Side-chain replacements in an antibody against an HNH nuclease domain protein

The target is an HNH nuclease domain-containing protein from a Parcubacteria group bacterium.

Target sequence, possibly a single domain: MLYLAKDDFFYPMCNKDSYVLEHRLVVAKSLGRNLHRWEIVHHINHVKDDNRLQNLQLVSDDRHKQITILERRIVHLEKKNAALKAQLQKR

Starting antibody Fv, numbered sequentially along each chain: VH: QVQLQESGPGLVAPSQSLSITCTVSGFSLTDYNVNWVRQPPGKGLEWLGMIYTNGGTDYNSALKSRLSISKDNSKSQVFLKMNSLHTDDTARYYCARFFRGAMDYWGQGTTVTVSS VL: DIVLTQSPASLSASVGETVTITCRASGNVYDLLAWYQQKQGKSPQLLVYYASRLLDGVPSRFSGSGSGTQYSLKINSLQPDDFGSYYCQHGFYYPLTFGGGTKLEIK

Co-folded model of the target and the binder:
């Protein structure tokens, strides 16, 4: 586990003691963003201290959250499309 | 397709401030982080900082007190400001797109000369 | 701060030769290691990311390897177009840092 200072951009990934799991930070740094709580980092070879990037895989832990996010996006886009179509019909 | 282009003042007096604009096209600033990197004449590369998609920033600690990075997502522009210039700040300044821990697209760079 | 030490600082080689440039990190960078080529008067161009992944469009005679603190860029069958400066860069700790560069001159 790695310590992060409170002003670190990746601090939101820390536990209550300001520590983050090394393999989660490796993947977050490769992506250039924080990981979401439902994003899980797997060790491909099942060796938990082998934190080389090539041995790490990002997966979603919660398919319901992914489905919900996509459904919200679809609803948003459908609403926007309906509004644009209504504007075209008025012209 | 993907392009970055820096625009800066060219010549600046010591103790003054530097402002450079990076204009991007072919991608959205809501999807990619952007780095600033400089290169003094005949020297190597020095990372200055990065702005994240959400507007958060990280800076080179050696320069942090003098640097500010900001952006306007709707204008596809990233801004670098550096205060209290020295002649040692003479360099070619680049903006570059973050890609998997590296920088895959770079602007041509703009030369800034700090001289009295 | 992570210091990246490149070796050699400069070298000359003939067309058709194989060259290897090394990059030693002062701490583990977890394969977040990139290689760039910079030709005189031009912007850097990314060759390798994740220590060993070639960017699309980079000739296969380039290859990256290494892990932990020791990394290498290998150029097989050197071509005239390969001359210039080469830099490594790490992406795990901040500030991001670059190696001091390797100037490759073709005989």
């Amino acid at each position: 586990m790695l310590y992060l200072a409170k002003d670190d951009f990746f601090y939101p990934m820390c536990n209550k003691d300001s520590y983050v799991l090394e393999h989660r930070l490796v993947v977050a740094k490769s992506l250039g963003r924080n990981l979401h709580r439902w994003e899980i980092v797997h060790h491909i070879n099942h060796v938990k201290d082998d934190n080389r990037l090539q041995n790490l895989q990002l997966v979603s832990d919660d398919r319901h959250k992914q489905i919900t996010i996509l459904e919200r996006r679809i609803v948003h886009l459908e609403k926007k499309n309906a509004a644009l179509k209504a504007q075209l019909q008025k012209r | 397709q993907v392009q970055l282009q820096e625009s800066g003042p060219g010549l600046v007096a010591p103790s003054q401030s530097l402002s450079i604009t990076c204009t991007v096209s072919g991608f959205s600033l809501t999807d990619y982080n952007v780095n600033w990197v400089r290169q003094p004449p005949g020297k190597g590369l020095e990372w200055l900082g990065m702005i994240y998609t959400n507007g958060g920033t990280d800076y080179n600690s050696a320069l942090k007190s003098r640097l500010s990075i900001s952006k306007d997502n709707s204008k596809s522009q990233v801004f670098l400001k550096m205060n209290s210039l020295h002649t040692d700040d003479t360099a070619r300044y680049y903006c570059a797109r973050f890609f998997r821990g590296a920088m895959d697209y770079w602007g041509q760079g703009t030369t800034v000369t700090v001289s009295s | 701060d992570i210091v990246l030490t490149q070796s050699p600082a400069s070298l000359s080689a003939s067309v058709g030769e194989t060259v290897t440039i090394t990059c030693r990190a002062s701490g583990n960078v977890y394969d977040l290691l990139a290689w760039y080529q910079q030709k005189q008067g031009k912007s850097p161009q990314l060759l390798v990311y994740y220590a060993s992944r070639l960017l699309d469009g980079v000739p296969s005679r380039f290859s990256g390897s290494g892990s932990g603190t020791q990394y290498s860029l290998k150029i097989n069958s050197l071509q005239p177009d390969d001359f210039g400066s080469y830099y490594c860069q790490h992406g795990f700790y901040y500030p991001l840092t670059f190696g001091g560069g390797t100037k490759l001159e073709i005989k």

Every structure and every effect on binding described here is predicted by computation rather than measured.

The first trial makes the replacement heavy-chain N33→D in the starting design, which serves as the parent. The asparagine, in CDR-H1, hydrogen-bonds to the backbone of target G32. Computed binding goes down sharply. The variant has no reliably predicted placement on the target. Asparagine can donate a hydrogen bond to a backbone carbonyl and aspartate cannot, which may explain the loss.

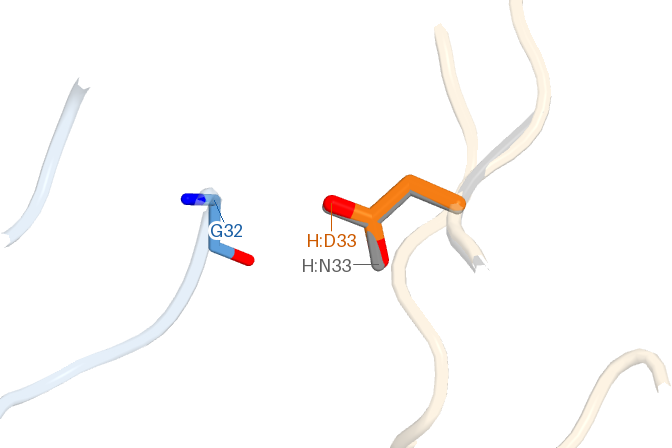
Heavy-chain N33→D laid onto the parent's pose near target G32, with the old side chain gray, the new one orange and the target blue. Dashes in these pictures mark polar contacts in a single prediction; the description keeps to bonds found in a majority of the models.

Light-chain G91→D alters a CDR-L3 glycine that only grazes target K29. The replacement is predicted to be strongly deleterious, and the model again settles on no dependable pose. Although a nearby lysine might seem to invite an acid, there may be no room for one, or its charge may be buried without a partner.

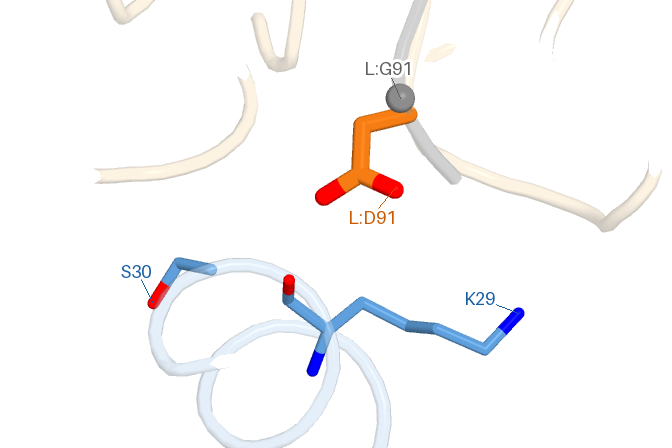
Light-chain G91→D laid onto the parent's pose beside target K29 and S30.

Light-chain D31, in CDR-L1, lies in light contact with target R52, L53 and Q54. The variant D31→Y underperforms in silico. The tyrosine rests against target N51 and R52, but this packing probably fails to compensate for losing a compact, negative side chain beside an arginine.

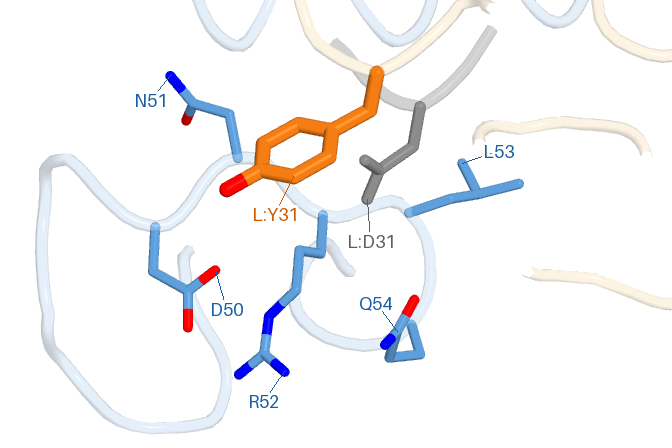
Light-chain D31→Y beside the target stretch from D50 to Q54.

Heavy-chain R100→N shortens a CDR-H3 residue that brushes target S30. The predicted effect is neutral, and the parent stays. Asparagine makes the same faint contact, suggesting that the arginine's length and charge contribute little.

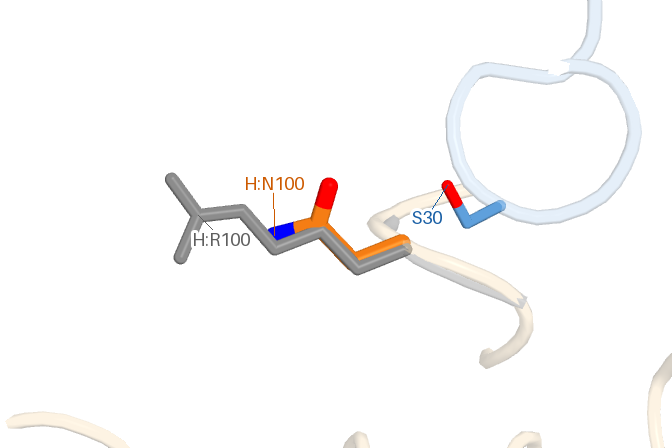
Heavy-chain R100→N near target S30.

Next door, heavy-chain G101→S adds a side chain to a residue that just reaches target K29 and S30. This is predicted to be beneficial, and the variant becomes the parent. The serine forms a backbone-to-backbone hydrogen bond with target S30. Light-chain Y50 also bonds to the S30 backbone and light-chain D31 settles against target R52, while heavy-chain F98 loses its packing with S30. Since glycine has the same backbone groups, serine probably helps by restricting the loop to a suitable shape.

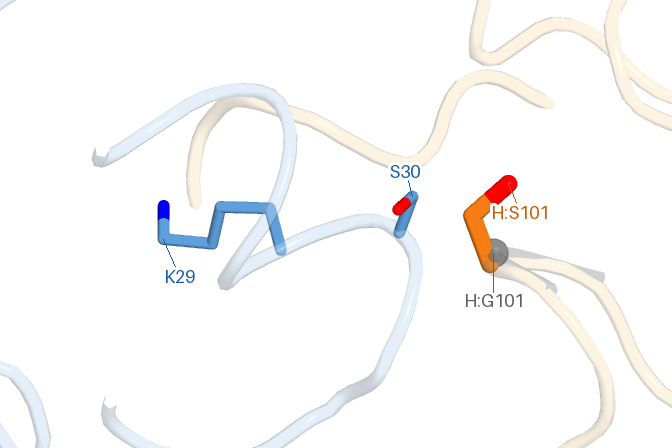
Heavy-chain G101→S beside target K29 and S30.

The next trial combines heavy-chain Y52→F and R100→Q. The tyrosine, in CDR-H2, lies against target F9, F10 and G32, and the arginine skims target S30. Together they lower computed binding. Both new residues keep the old contacts, and heavy-chain N54 meets target F9. However, light-chain Y50 loses its bond to target S30, and heavy-chain D58 comes close to the like-charged target D8. The earlier tolerance of asparagine at position 100 casts suspicion on the missing tyrosine hydroxyl, but neither replacement is isolated.

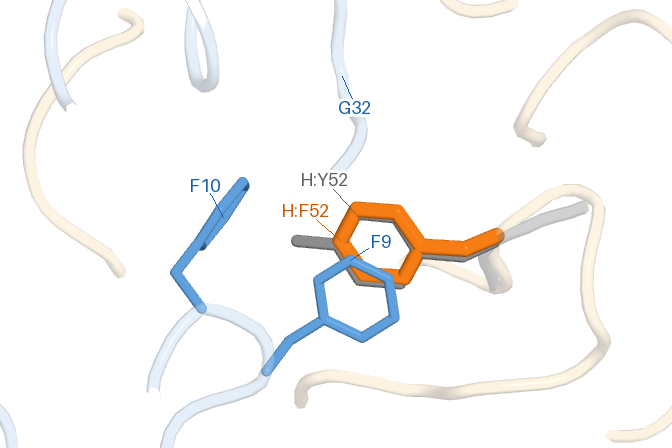
Heavy-chain Y52→F, one of the paired replacements, with target F9, F10 and G32.

Light-chain D31→H replaces an aspartate that now leans on target R52 and hydrogen-bonds to the backbone of target L53 and Q54. The outcome is predicted to be deleterious. Histidine contacts R52 and Q54 and bonds to Q54, but the L53 bond disappears, as does that between light-chain Y50 and target S30. As with tyrosine, a largely uncharged ring seems a poor substitute for a small carboxylate.

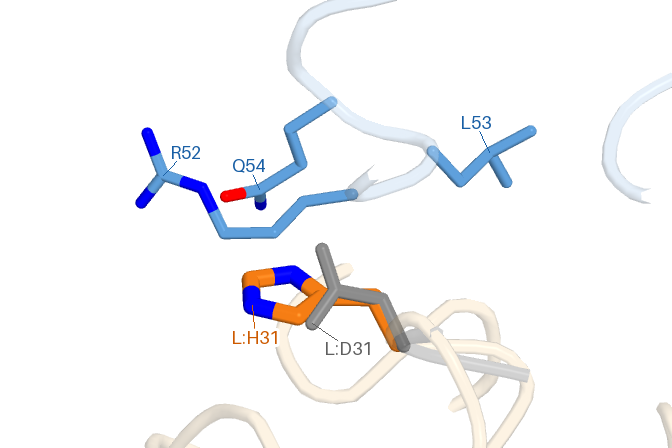
Light-chain D31→H with target R52, L53 and Q54.

Light-chain Y30, in CDR-L1, hydrogen-bonds to target E22, nestles against target E22, V26 and N51, and shares a backbone hydrogen bond with target L53. With Y30→R, computed binding falls steeply. Arginine forms a salt bridge with E22 and keeps the V26 and L53 contacts, but gives up the packing with E22 and N51. Farther off, heavy-chain K64 loses its salt bridge to target D7, and light-chain Y94 parts from target F10 and K29. The flat ring probably seats the antibody in a way that a flexible charged chain cannot.

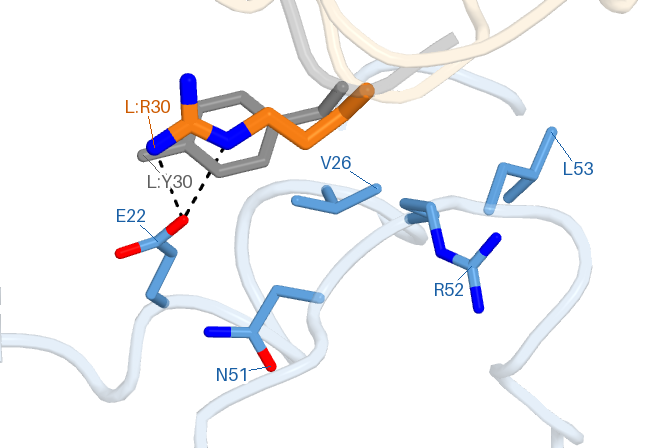
Light-chain Y30→R with target E22, V26, N51, R52 and L53.

Heavy-chain D58→S changes a CDR-H2 residue at the fringe of target F9. The variant outperforms the parent in silico and takes its place. Serine is equally marginal in its contact, though heavy-chain N54 now lies against F9. A plausible reason for the gain is the removal of a negative charge near target D7 and D8.

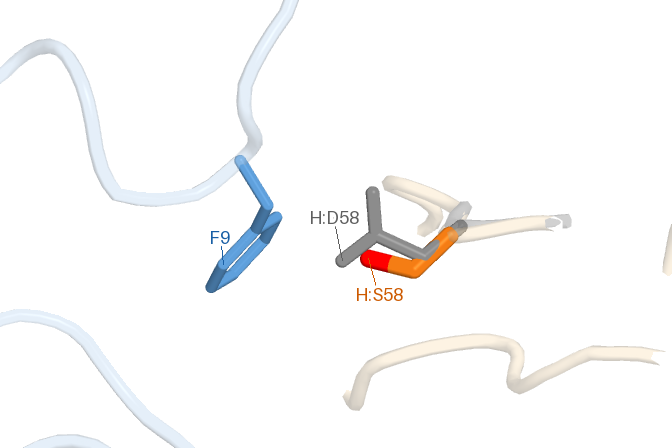
Heavy-chain D58→S near target F9.

In the same loop, heavy-chain G56→A adds a methyl group where glycine scarcely meets target F9. Computed binding is essentially unchanged, and the replacement is not kept. Alanine makes firmer contact with F9, but heavy-chain N54 loses that residue and heavy-chain Y52 loses target F10, so the changes may cancel.

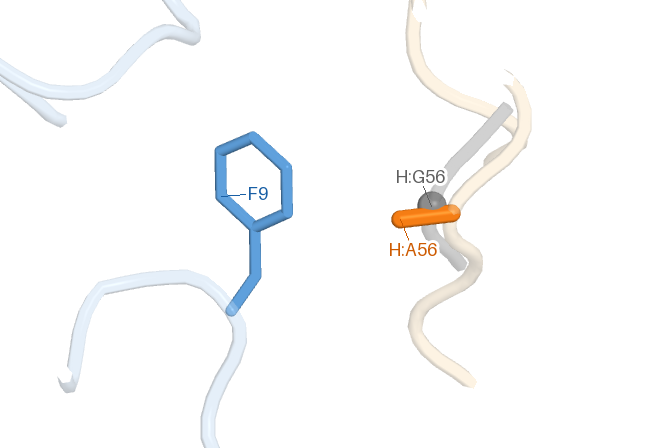
Heavy-chain G56→A beside target F9.

Light-chain R53→N alters a CDR-L2 residue with no persistent contact to the target. It is predicted to be neutral, leaving the parent in place. Asparagine also stays clear of the target, which probably accounts for the indifference.

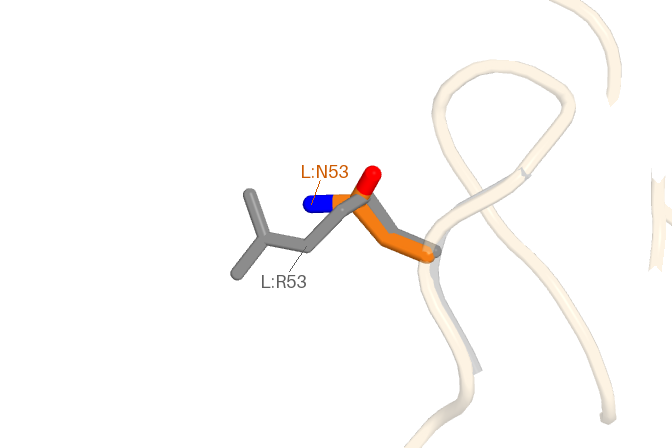
Light-chain R53→N, with no target residue close enough to be drawn.

Heavy-chain D31→S, in CDR-H1, is tried together with light-chain L33→F, in CDR-L1. Neither original residue consistently touches the target. Computed binding goes up, and both replacements are carried forward. The new residues make no lasting contact either, so the contacts do not explain the gain. A change in overall charge or in loop support is possible, but neither replacement can be credited alone.

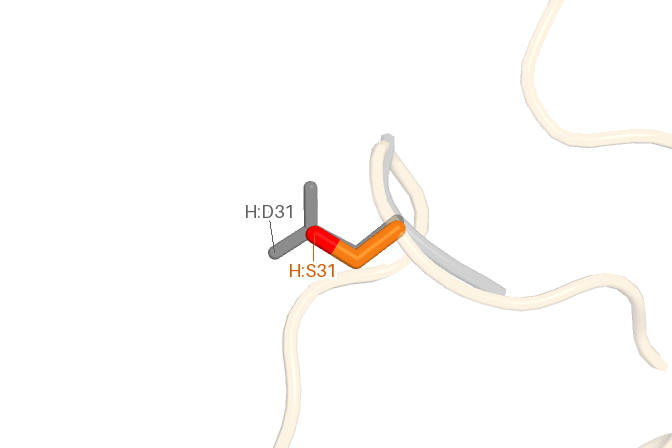
Heavy-chain D31→S, one of the paired replacements, with no target residue close enough to be drawn.

Light-chain F92→L replaces a CDR-L3 ring that spans target L2, L25, V26 and K29, at a position whose backbone hydrogen-bonds to K29. The variant underperforms badly in silico. Leucine retains the hydrogen bond and the contacts with V26 and K29, but no longer reaches L2 or L25. Light-chain D31 and L32 also lose their packing with target R52 and K29, respectively. This hydrophobic patch appears to need the reach of the ring.

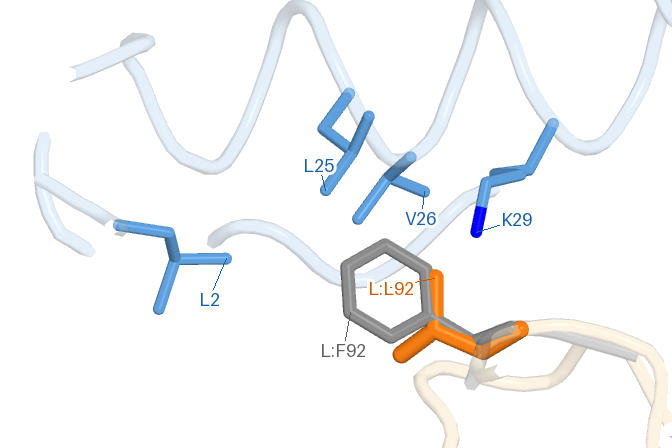
Light-chain F92→L with target L2, L25, V26 and K29.

Heavy-chain Y52→W enlarges the ring that lies against target F9, F10 and G32. Computed binding goes down. Tryptophan touches the same residues, and light-chain D31 and Y50 even gain hydrogen bonds to the target backbone, although heavy-chain F98 slips from target S30. These contacts offer no clear explanation, but the site may prefer tyrosine's particular shape and hydroxyl.

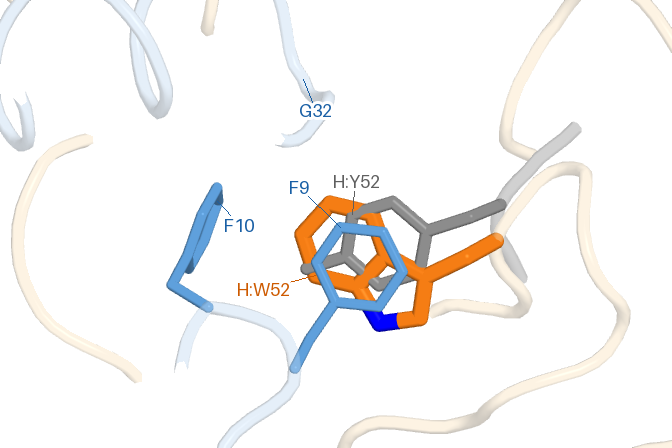
Heavy-chain Y52→W with target F9, F10 and G32.

Light-chain Y94, in CDR-L3, rests against target F10 and K29. The replacement Y94→L is predicted to be deleterious. Leucine loses F10 and only brushes K29, while light-chain D31 loosens from target R52. A long aromatic side chain seems better able to bridge the phenylalanine ring and the lysine's hydrocarbon stem.

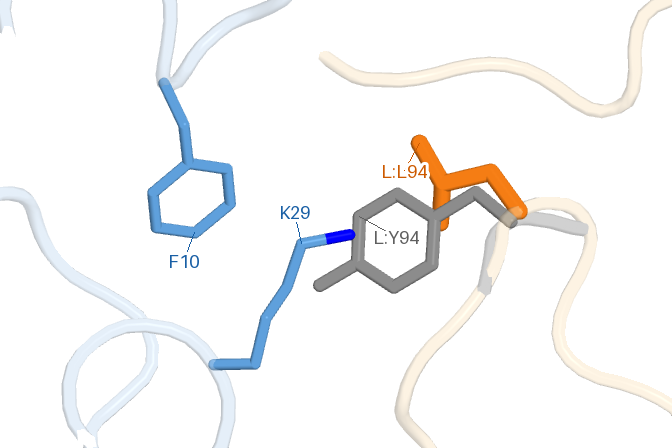
Light-chain Y94→L with target F10 and K29.

Heavy-chain Y52→G removes the side chain that covers target F9, F10 and G32. Computed binding drops markedly. Glycine retains only a trace of contact with F9, which heavy-chain M50 now meets and heavy-chain N54 leaves. Light-chain Y30 loses its backbone bond to target L53, and light-chain D31 its packing with target R52. The missing ring probably leaves a gap that unsettles the wider interface.

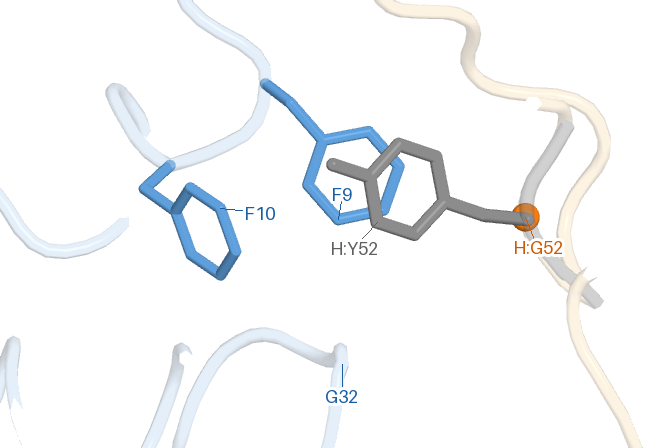
Heavy-chain Y52→G with target F9, F10 and G32.

The best design carries heavy-chain D31→S, D58→S and G101→S together with light-chain L33→F. It far outperforms the starting design in silico, and its interface is predicted with confidence.

Final sequence: VH: QVQLQESGPGLVAPSQSLSITCTVSGFSLTSYNVNWVRQPPGKGLEWLGMIYTNGGTSYNSALKSRLSISKDNSKSQVFLKMNSLHTDDTARYYCARFFRSAMDYWGQGTTVTVSS VL: DIVLTQSPASLSASVGETVTITCRASGNVYDLFAWYQQKQGKSPQLLVYYASRLLDGVPSRFSGSGSGTQYSLKINSLQPDDFGSYYCQHGFYYPLTFGGGTKLEIK

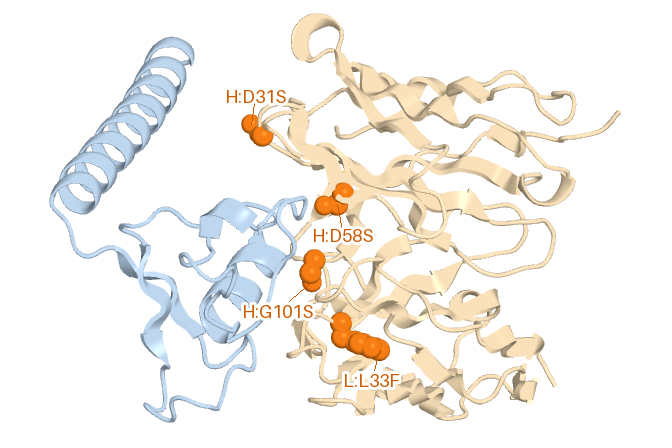
The whole final complex, with the target pale blue, the antibody pale orange and the side chains that differ from the start as orange spheres.

For this target, the predictions favor an interface carried by aromatic side chains. They call for phenylalanine at light-chain 92 over target L2, L25, V26 and K29, and for tyrosine at light-chain 30 against target E22 and V26, at light-chain 94 between target F10 and K29, and at heavy-chain 52 against target F9, F10 and G32. Heavy-chain F98 and light-chain L32 and Y50 pack around target S30, and heavy-chain K64 pairs with target D7, though none of these is tested by replacement.

Around the rings, the predictions favor small polar residues: asparagine at heavy-chain 33 for the backbone of target G32, aspartate at light-chain 31 beside target R52, serine at heavy-chain 101 beside target S30, and serine rather than an acid at heavy-chain 58. Heavy-chain S31 and light-chain F33 are supported only as a pair, while heavy-chain 56 and 100 and light-chain 53 tolerate the single replacements tried. The modelled results argue against aspartate at heavy-chain 33 or light-chain 91, a ring at light-chain 31, leucine at light-chain 92 or 94, enlarging or removing the ring at heavy-chain 52, and trading the packing of light-chain Y30 for a salt bridge.